A helical surface that mixes acidic side chains with exposed hydrophobic ones poses a chemical problem: a binder must cover the nonpolar groups without stranding carboxylates away from water or hydrogen-bond partners. Here that surface belongs to a DUF2750 domain-containing protein from Saccharospirillaceae, and the binder is a nanobody. All structures and effects described are computed predictions, not measurements.

Target sequence: MTNPMTADEQQAIVQLSAEERFEYFLEQAVATGCVWTLRGDDGGVLMSAEGKECMPVWPSEAFAATWAVDDWADCAPFMIDLDAWMQRWLPGMQTDGLSVVVFPDDAEEGLVLRPKELKKAMQETQQG

Starting nanobody: EVQLVESGGGLVQAGGSLRLSCVASGIMMWNGARAWYRQPPGNERDWVATILHESMSQADSVKGRFTVSRDNAKNTLYLQMNSLEPEDTATYYCWDSSQAIWGQGTLVTVSS

The predicted pose of the binder on its target:
């Protein structure tokens, strides 16, 4: 049973580069069997990244929760089961022309991937 | 059982060098991130550096002076500290993200 990550412990991860946070996200999503996003009253949260409309994702509830402030104060972390993510969400987002921003930081920096690209990376992580 | 044990701390003169080790047991060697933190006497614990696989990031206060490395075969994390300053005096802790566990720390004292 793992304890929730404290704010102090989160510093070690949030200070990683966008590429490192992407690798961390892949490993955590496969290990825990889920991904996290934010959801408000009107559905999932979208942010602008690299000039694209993106769904943000995080590797844990705690990381997603840090974004439930200011404009998103009424939003909450929302867990998506990995099978659902891979089989329904990513394909649906591809059809809708949405991208994914993985583990963005305060400067809204994070790797932006098309759903097909992210699905491929996650499948490769699942295979080891 | 998962355990982290730091070693290599001690007294060193300003300008000197020291290498810390963190040996892990019971943790999968390539999973997650590992990090060094430090707690100066009477102060809050501060992040120092993180390594994820072959990549690392470090605090601005230690850039160019400290280097983090990992020997996965020995399940050991290293912190090479060069050009030490009295401000680097602290208890240094190892942390593992996969189990969210801490070592017990090793004291580094840098004298003027």

Numbering is sequential along each chain, without an antibody scheme. Each trial makes substitutions in the working design, the best nanobody so far.

## Trial 1: position 97

The p.Ser97Asp substitution replaces a CDR3 serine that grazes target Met5, Ile13 and Tyr24. Predicted binding decreases. No reliable pose emerges; a charge beside nonpolar residues may be costly in this background.

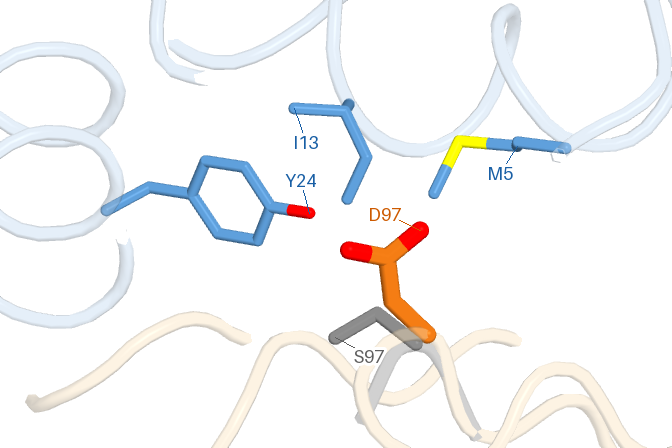
The p.Ser97Asp variant overlaid on the earlier pose, with the old side chain gray, the new one orange, and target Met5, Ile13 and Tyr24 blue. Here and below, any dashes link polar atoms that lie close in one sampled model; some don't hold up in repeat predictions, and the text doesn't count them.

## Trial 2: position 35

In CDR1, p.Ala35Phe enlarges a residue in marginal contact with target Ala12. The modelled hold on the target loosens. The binder cannot be placed confidently, perhaps because the ring lacks room.

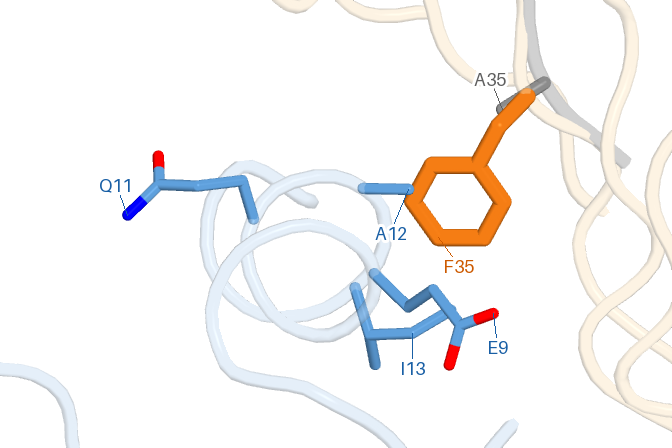
Overlay of p.Ala35Phe on the earlier pose, with target Glu9, Ala12 and Ile13.

## Trial 3: position 99

The p.Gln99His substitution alters a CDR3 residue with no consistent target contact. It reduces predicted affinity. The pose becomes uncertain, and the contacts offer no explanation.

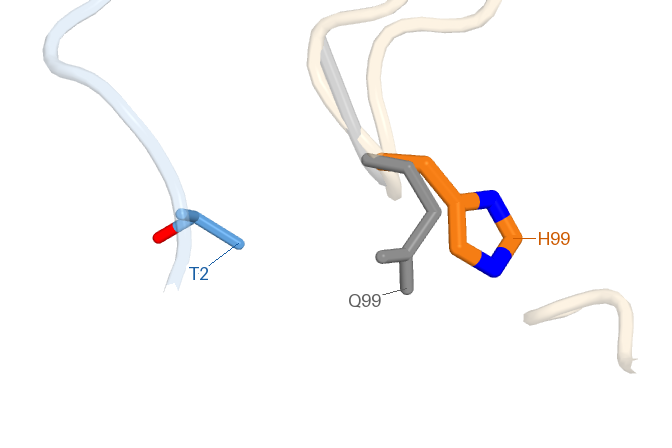
Overlay of p.Gln99His on the earlier pose, with target Thr2.

## Trial 4: position 57

In CDR2, p.Ser57Ala removes a hydroxyl that hydrogen-bonds to target Glu20. The nanobody is predicted to bind more potently, and the substitution is kept. Ala57 rests against target Leu16, suggesting that this nonpolar contact outweighs the serine's bond.

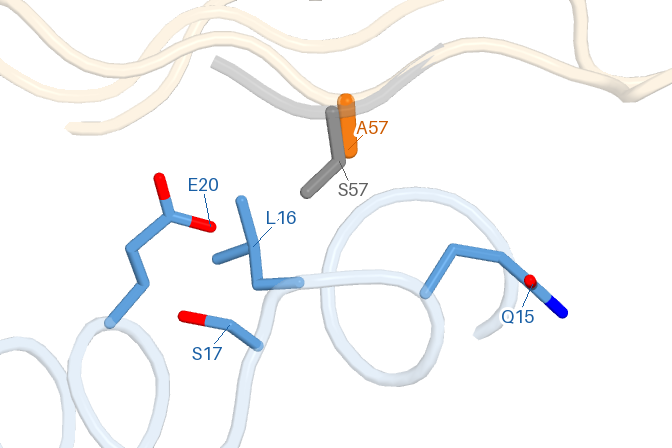
The p.Ser57Ala site, with target Gln15, Leu16 and Glu20.

## Trial 5: positions 50 and 55

The p.Thr50Ser/p.Ser55Asp pair alters CDR2, where Thr50 hydrogen-bonds to the target's Ala12 backbone and contacts Ala12 and Leu16, while Ser55 bonds to target Glu20. Computed binding is greatly diminished. No dependable pose remains. Repulsion between Asp55 and target Glu20, or loss of the threonine methyl, could contribute.

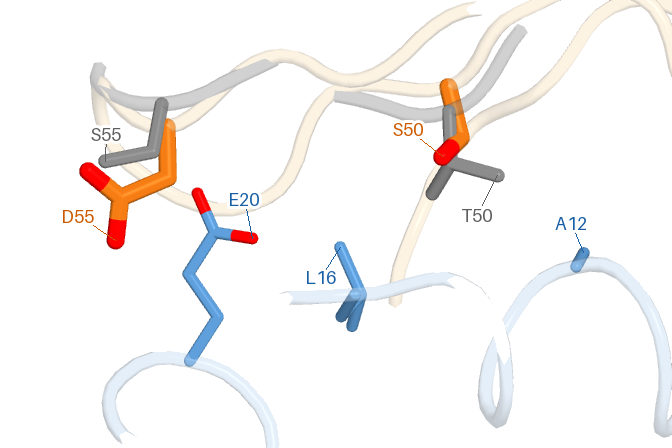
Overlay of p.Thr50Ser/p.Ser55Asp on the earlier pose, with target Ala12, Leu16 and Glu20.

## Trial 6: positions 52 and 55

The p.Leu52Tyr/p.Ser55Ala pair replaces a CDR2 leucine lying against target Leu16 and Glu20, and the serine bonded to Glu20. The variant is predicted to outbind the working design and replaces it.

Tyr52 keeps the leucine's contacts, adds target Tyr24, and hydrogen-bonds to that residue's backbone and to target Glu27. Ala55 still touches Glu20, without the bond. Elsewhere, binder Arg45 loses a salt bridge to target Asp8, and Ala57 leaves target Leu16. The tyrosine's reach and hydroxyl plausibly outweigh these losses, although neither substitution is tested alone.

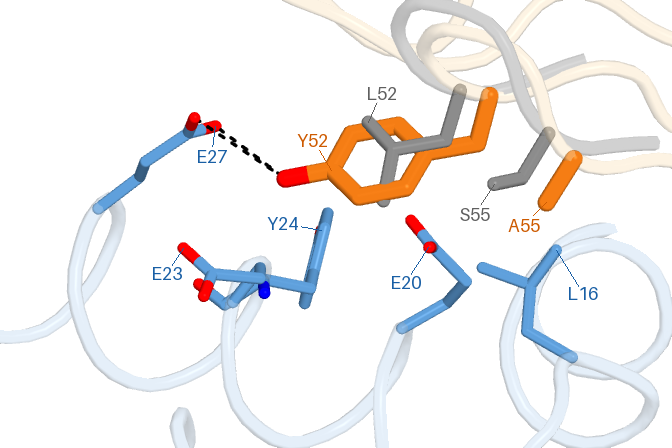
The p.Leu52Tyr/p.Ser55Ala sites, with target Leu16, Glu20, Tyr24 and Glu27.

## Trial 7: position 57

The p.Ala57His substitution enlarges an alanine that now contacts target Gln15. Predicted binding increases, and histidine is carried forward. His57 lies against target Gln15 and Leu16 and hydrogen-bonds to the Gln15 backbone and Glu20. Binder Arg45 regains its salt bridge, while Thr50 loses its packing against target Ala12. The imidazole probably combines the polar and nonpolar roles that serine and alanine fill separately.

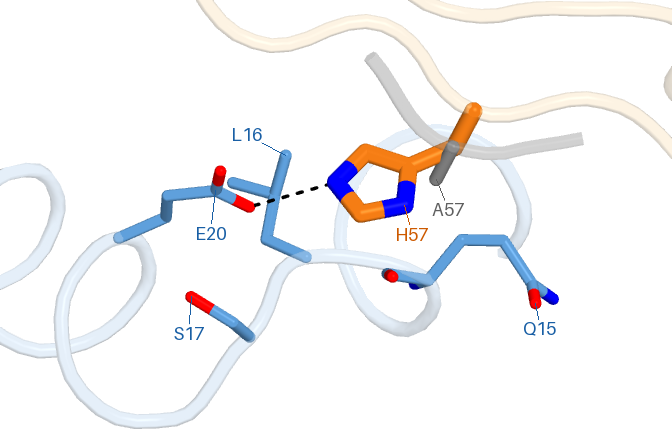
The p.Ala57His site, with target Gln15, Leu16 and Glu20.

## Trial 8: positions 33 and 100

The p.Ala33Leu/p.Ala100Asn pair replaces a CDR1 alanine that brushes target Ile13 and a CDR3 alanine without a stable partner. It is about neutral for predicted affinity and is not kept. Leu33 contacts target Ile13 and Leu16, and Asn100 bonds to the target's Asn3 backbone. Binder Trp95, however, loses its hydrogen bond to target Glu9, possibly offsetting these gains.

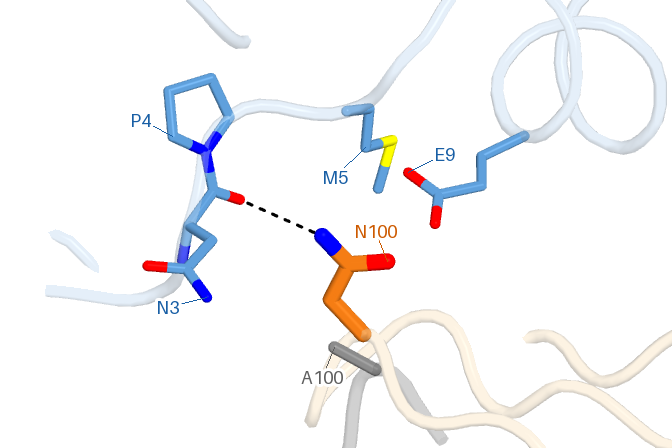
The p.Ala100Asn site, with target Asn3, Pro4, Met5 and Glu9.

## Trial 9: position 35

The p.Ala35Gly substitution deletes the methyl that grazes target Ala12. It renders the binder far less potent in the prediction. Gly35 has no persistent target contact, but so small a loss hardly explains the effect. Given the phenylalanine result, alanine may fit a confined space while steadying the backbone.

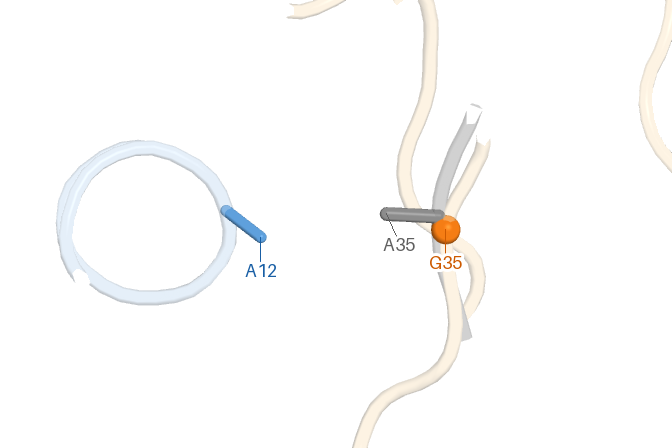
The p.Ala35Gly site, with target Ala12.

## Trial 10: position 52

The p.Tyr52Lys substitution removes a ring that contacts target Leu16, Glu20, Glu23 and Tyr24, along with hydrogen bonds to Glu27 and the Tyr24 backbone. Modelled binding is sharply diminished. The pose is unresolved; a complementary charge apparently cannot replace the tyrosine's shape and bonding.

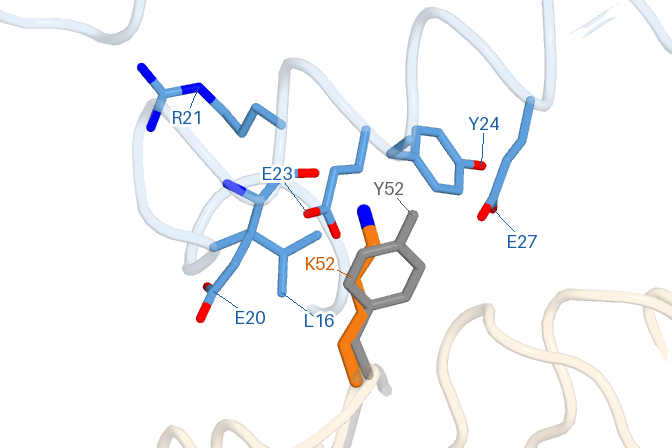
Overlay of p.Tyr52Lys on the earlier pose, with target Glu20, Glu23, Tyr24 and Glu27.

## Trial 11: position 52

The p.Tyr52Ile substitution puts a branched aliphatic group where tyrosine spans target Leu16 to Glu27. The variant is expected to underperform the working design by a wide margin. No reliable pose results, and isoleucine, though hydrophobic, probably lacks the necessary reach and hydroxyl.

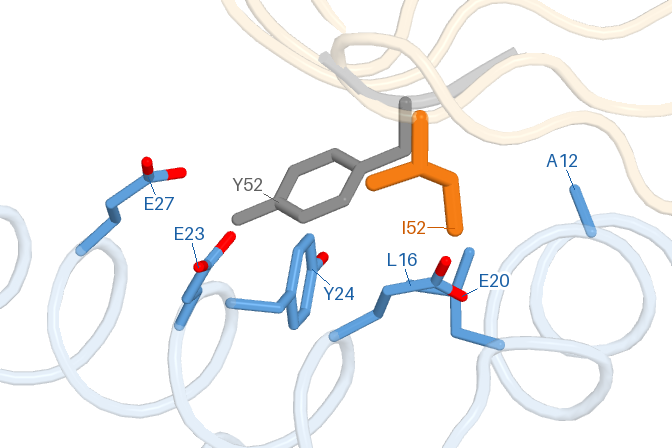
Overlay of p.Tyr52Ile on the earlier pose, with target Leu16, Tyr24 and Glu27.

## Trial 12: position 53

In CDR2, p.His53Arg replaces a histidine hydrogen-bonded to target Glu23 and Glu27. Predicted binding shows essentially no change, so histidine stays. Arg53 forms salt bridges with both glutamates, but desolvating and ordering its long side chain may cancel the benefit.

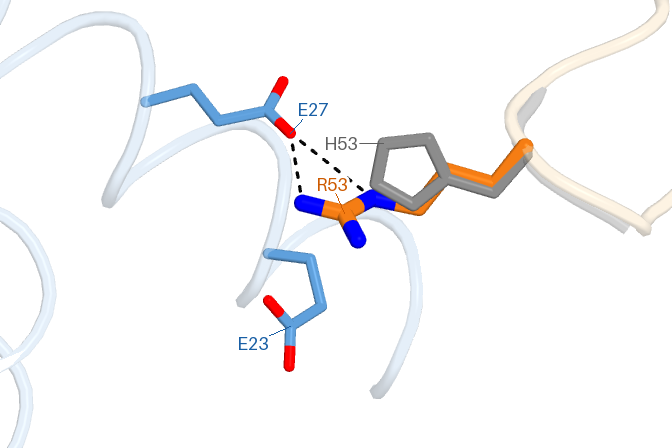
The p.His53Arg site, with target Glu23 and Glu27.

## Trial 13: position 52

The p.Tyr52Ser substitution retains a hydroxyl but removes the ring covering target Leu16 and Tyr24. The computed hold becomes much looser. Placement is uncertain, and serine is presumably too short either to cover this surface or to reach target Glu27.

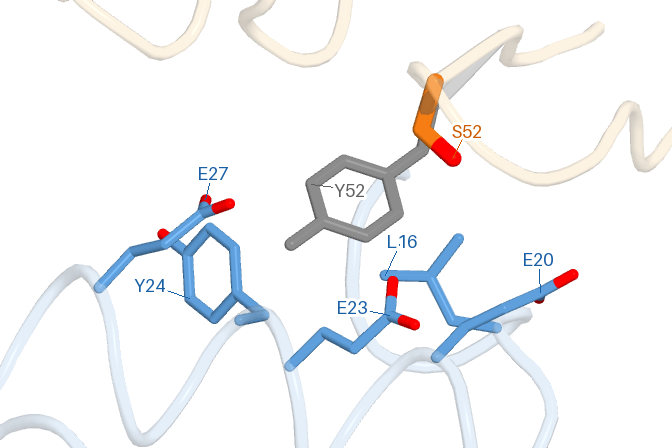
Overlay of p.Tyr52Ser on the earlier pose, with target Leu16, Tyr24 and Glu27.

## Trial 14: position 50

Now made alone, p.Thr50Ser trims the residue bonded to the target's Ala12 backbone. It greatly reduces predicted affinity. Although serine retains a hydroxyl, no trustworthy pose emerges, suggesting that the threonine methyl orients that group or supports local packing. The loss in trial 5 therefore need not come from Asp55.

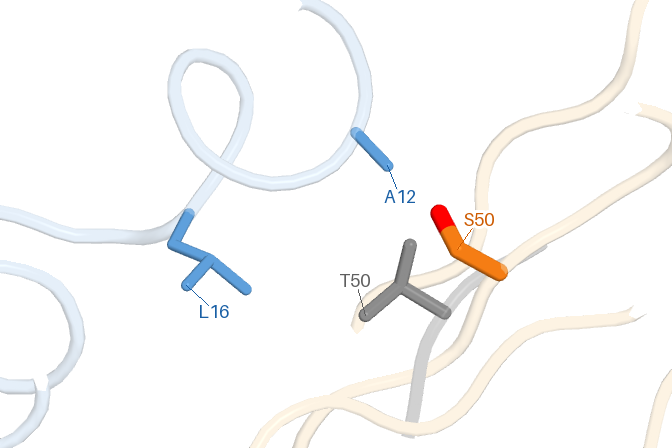
The p.Thr50Ser site, with target Ala12 and Leu16.

## Trial 15: positions 53 and 58

The p.His53Arg/p.Gln58Tyr pair changes the histidine bonded to target Glu23 and Glu27, and a CDR2 glutamine with no lasting target contact. Predicted binding is about as potent as before, and neither substitution is kept. Arg53 again bridges both glutamates, while Tyr58 finds no steady partner and probably adds little.

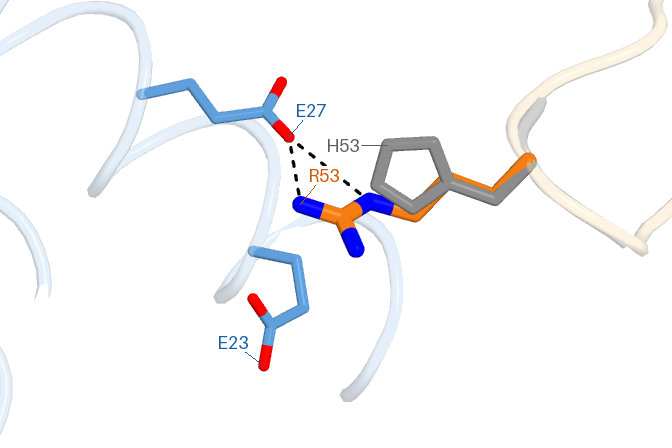
The p.His53Arg site in this pair, with target Glu23 and Glu27.

## Trial 16: positions 33 and 97

The p.Ala33Leu/p.Ser97Asp pair replaces residues that only skim target Ile13 and, for Ser97, Tyr24. Predicted binding is enhanced, and both substitutions enter the working design.

Leu33 covers target Ile13 and Leu16, while Asp97 contacts and hydrogen-bonds to target Tyr24. Binder Trp95 loses contact with Ile13. Because Asp97 alone is unfavorable in the starting design and Leu33 with Asn100 is neutral, neither earns sole credit. They may cooperate, or the remodelled CDR2 may help position the aspartate.

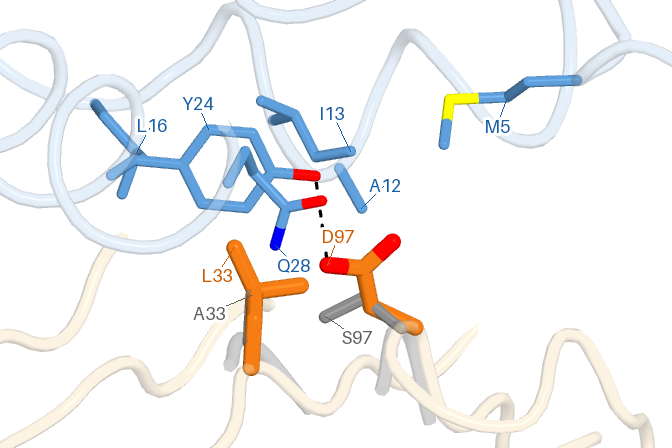
The p.Ala33Leu/p.Ser97Asp sites, with target Ile13, Leu16 and Tyr24.

## Trial 17: positions 52 and 95

The p.Tyr52Ile/p.Trp95Phe pair replaces the tyrosine bonded to target Tyr24 and Glu27, and a CDR3 tryptophan that contacts target Met5, Glu9 and Ala12 and hydrogen-bonds to Glu9. The variant is predicted to fall far short of the working design. No reliable pose remains. Phenylalanine lacks the indole's hydrogen-bond donor, but Ile52 alone already causes a large loss, so the effect of Phe95 is unknown.

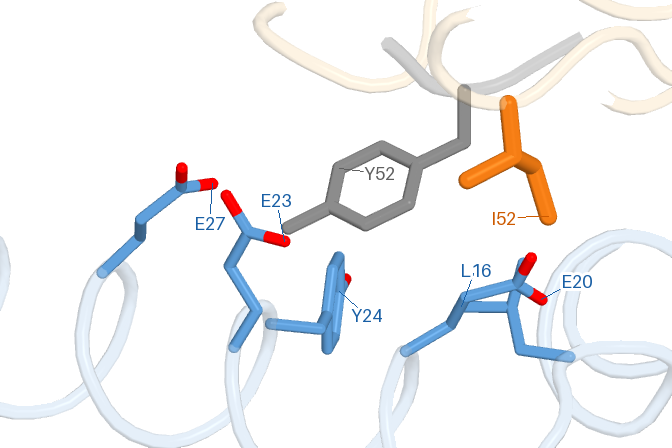
Overlay of p.Tyr52Ile from this pair on the earlier pose, with target Leu16, Tyr24 and Glu27.

## Final design and target preferences

The best design comes from trial 16 and is predicted to bind far better than the starting nanobody. It carries p.Ala33Leu/p.Leu52Tyr/p.Ser55Ala/p.Ser57His/p.Ser97Asp.

Final sequence: EVQLVESGGGLVQAGGSLRLSCVASGIMMWNGLRAWYRQPPGNERDWVATIYHEAMHQADSVKGRFTVSRDNAKNTLYLQMNSLEPEDTATYYCWDDSQAIWGQGTLVTVSS

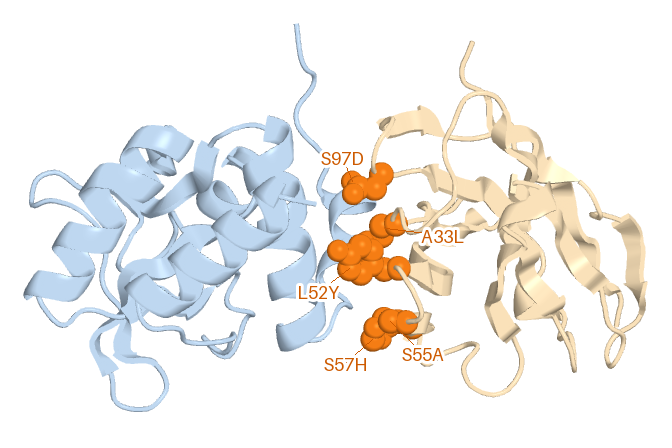
The final complex, with the target pale blue, the binder pale orange, and side chains that differ from the start as orange spheres.

The predictions favor side chains that cover this target's nonpolar surface while hydrogen-bonding to its backbone and glutamates. In CDR2, that means tyrosine at 52, histidine at 57 and threonine at 50, with alanine accepted at 55 and either histidine or arginine at 53. Leucine at 33 and aspartate at 97 are favored together, facing target Ile13, Leu16 and Tyr24. Binder Tyr37, Trp47, Trp95 and Trp102 supply aromatic contacts along the target from Met5 to Gln15, and Arg45 pairs with target Asp8, although none of these is varied alone.

The predictions disfavor lysine, isoleucine or serine at binder position 52, serine at 50, histidine at 99, and either glycine or phenylalanine in place of Ala35. Although the site is acidic, added positive charge brings no predicted gain where tried, so fit and hydrogen-bond placement appear to matter more.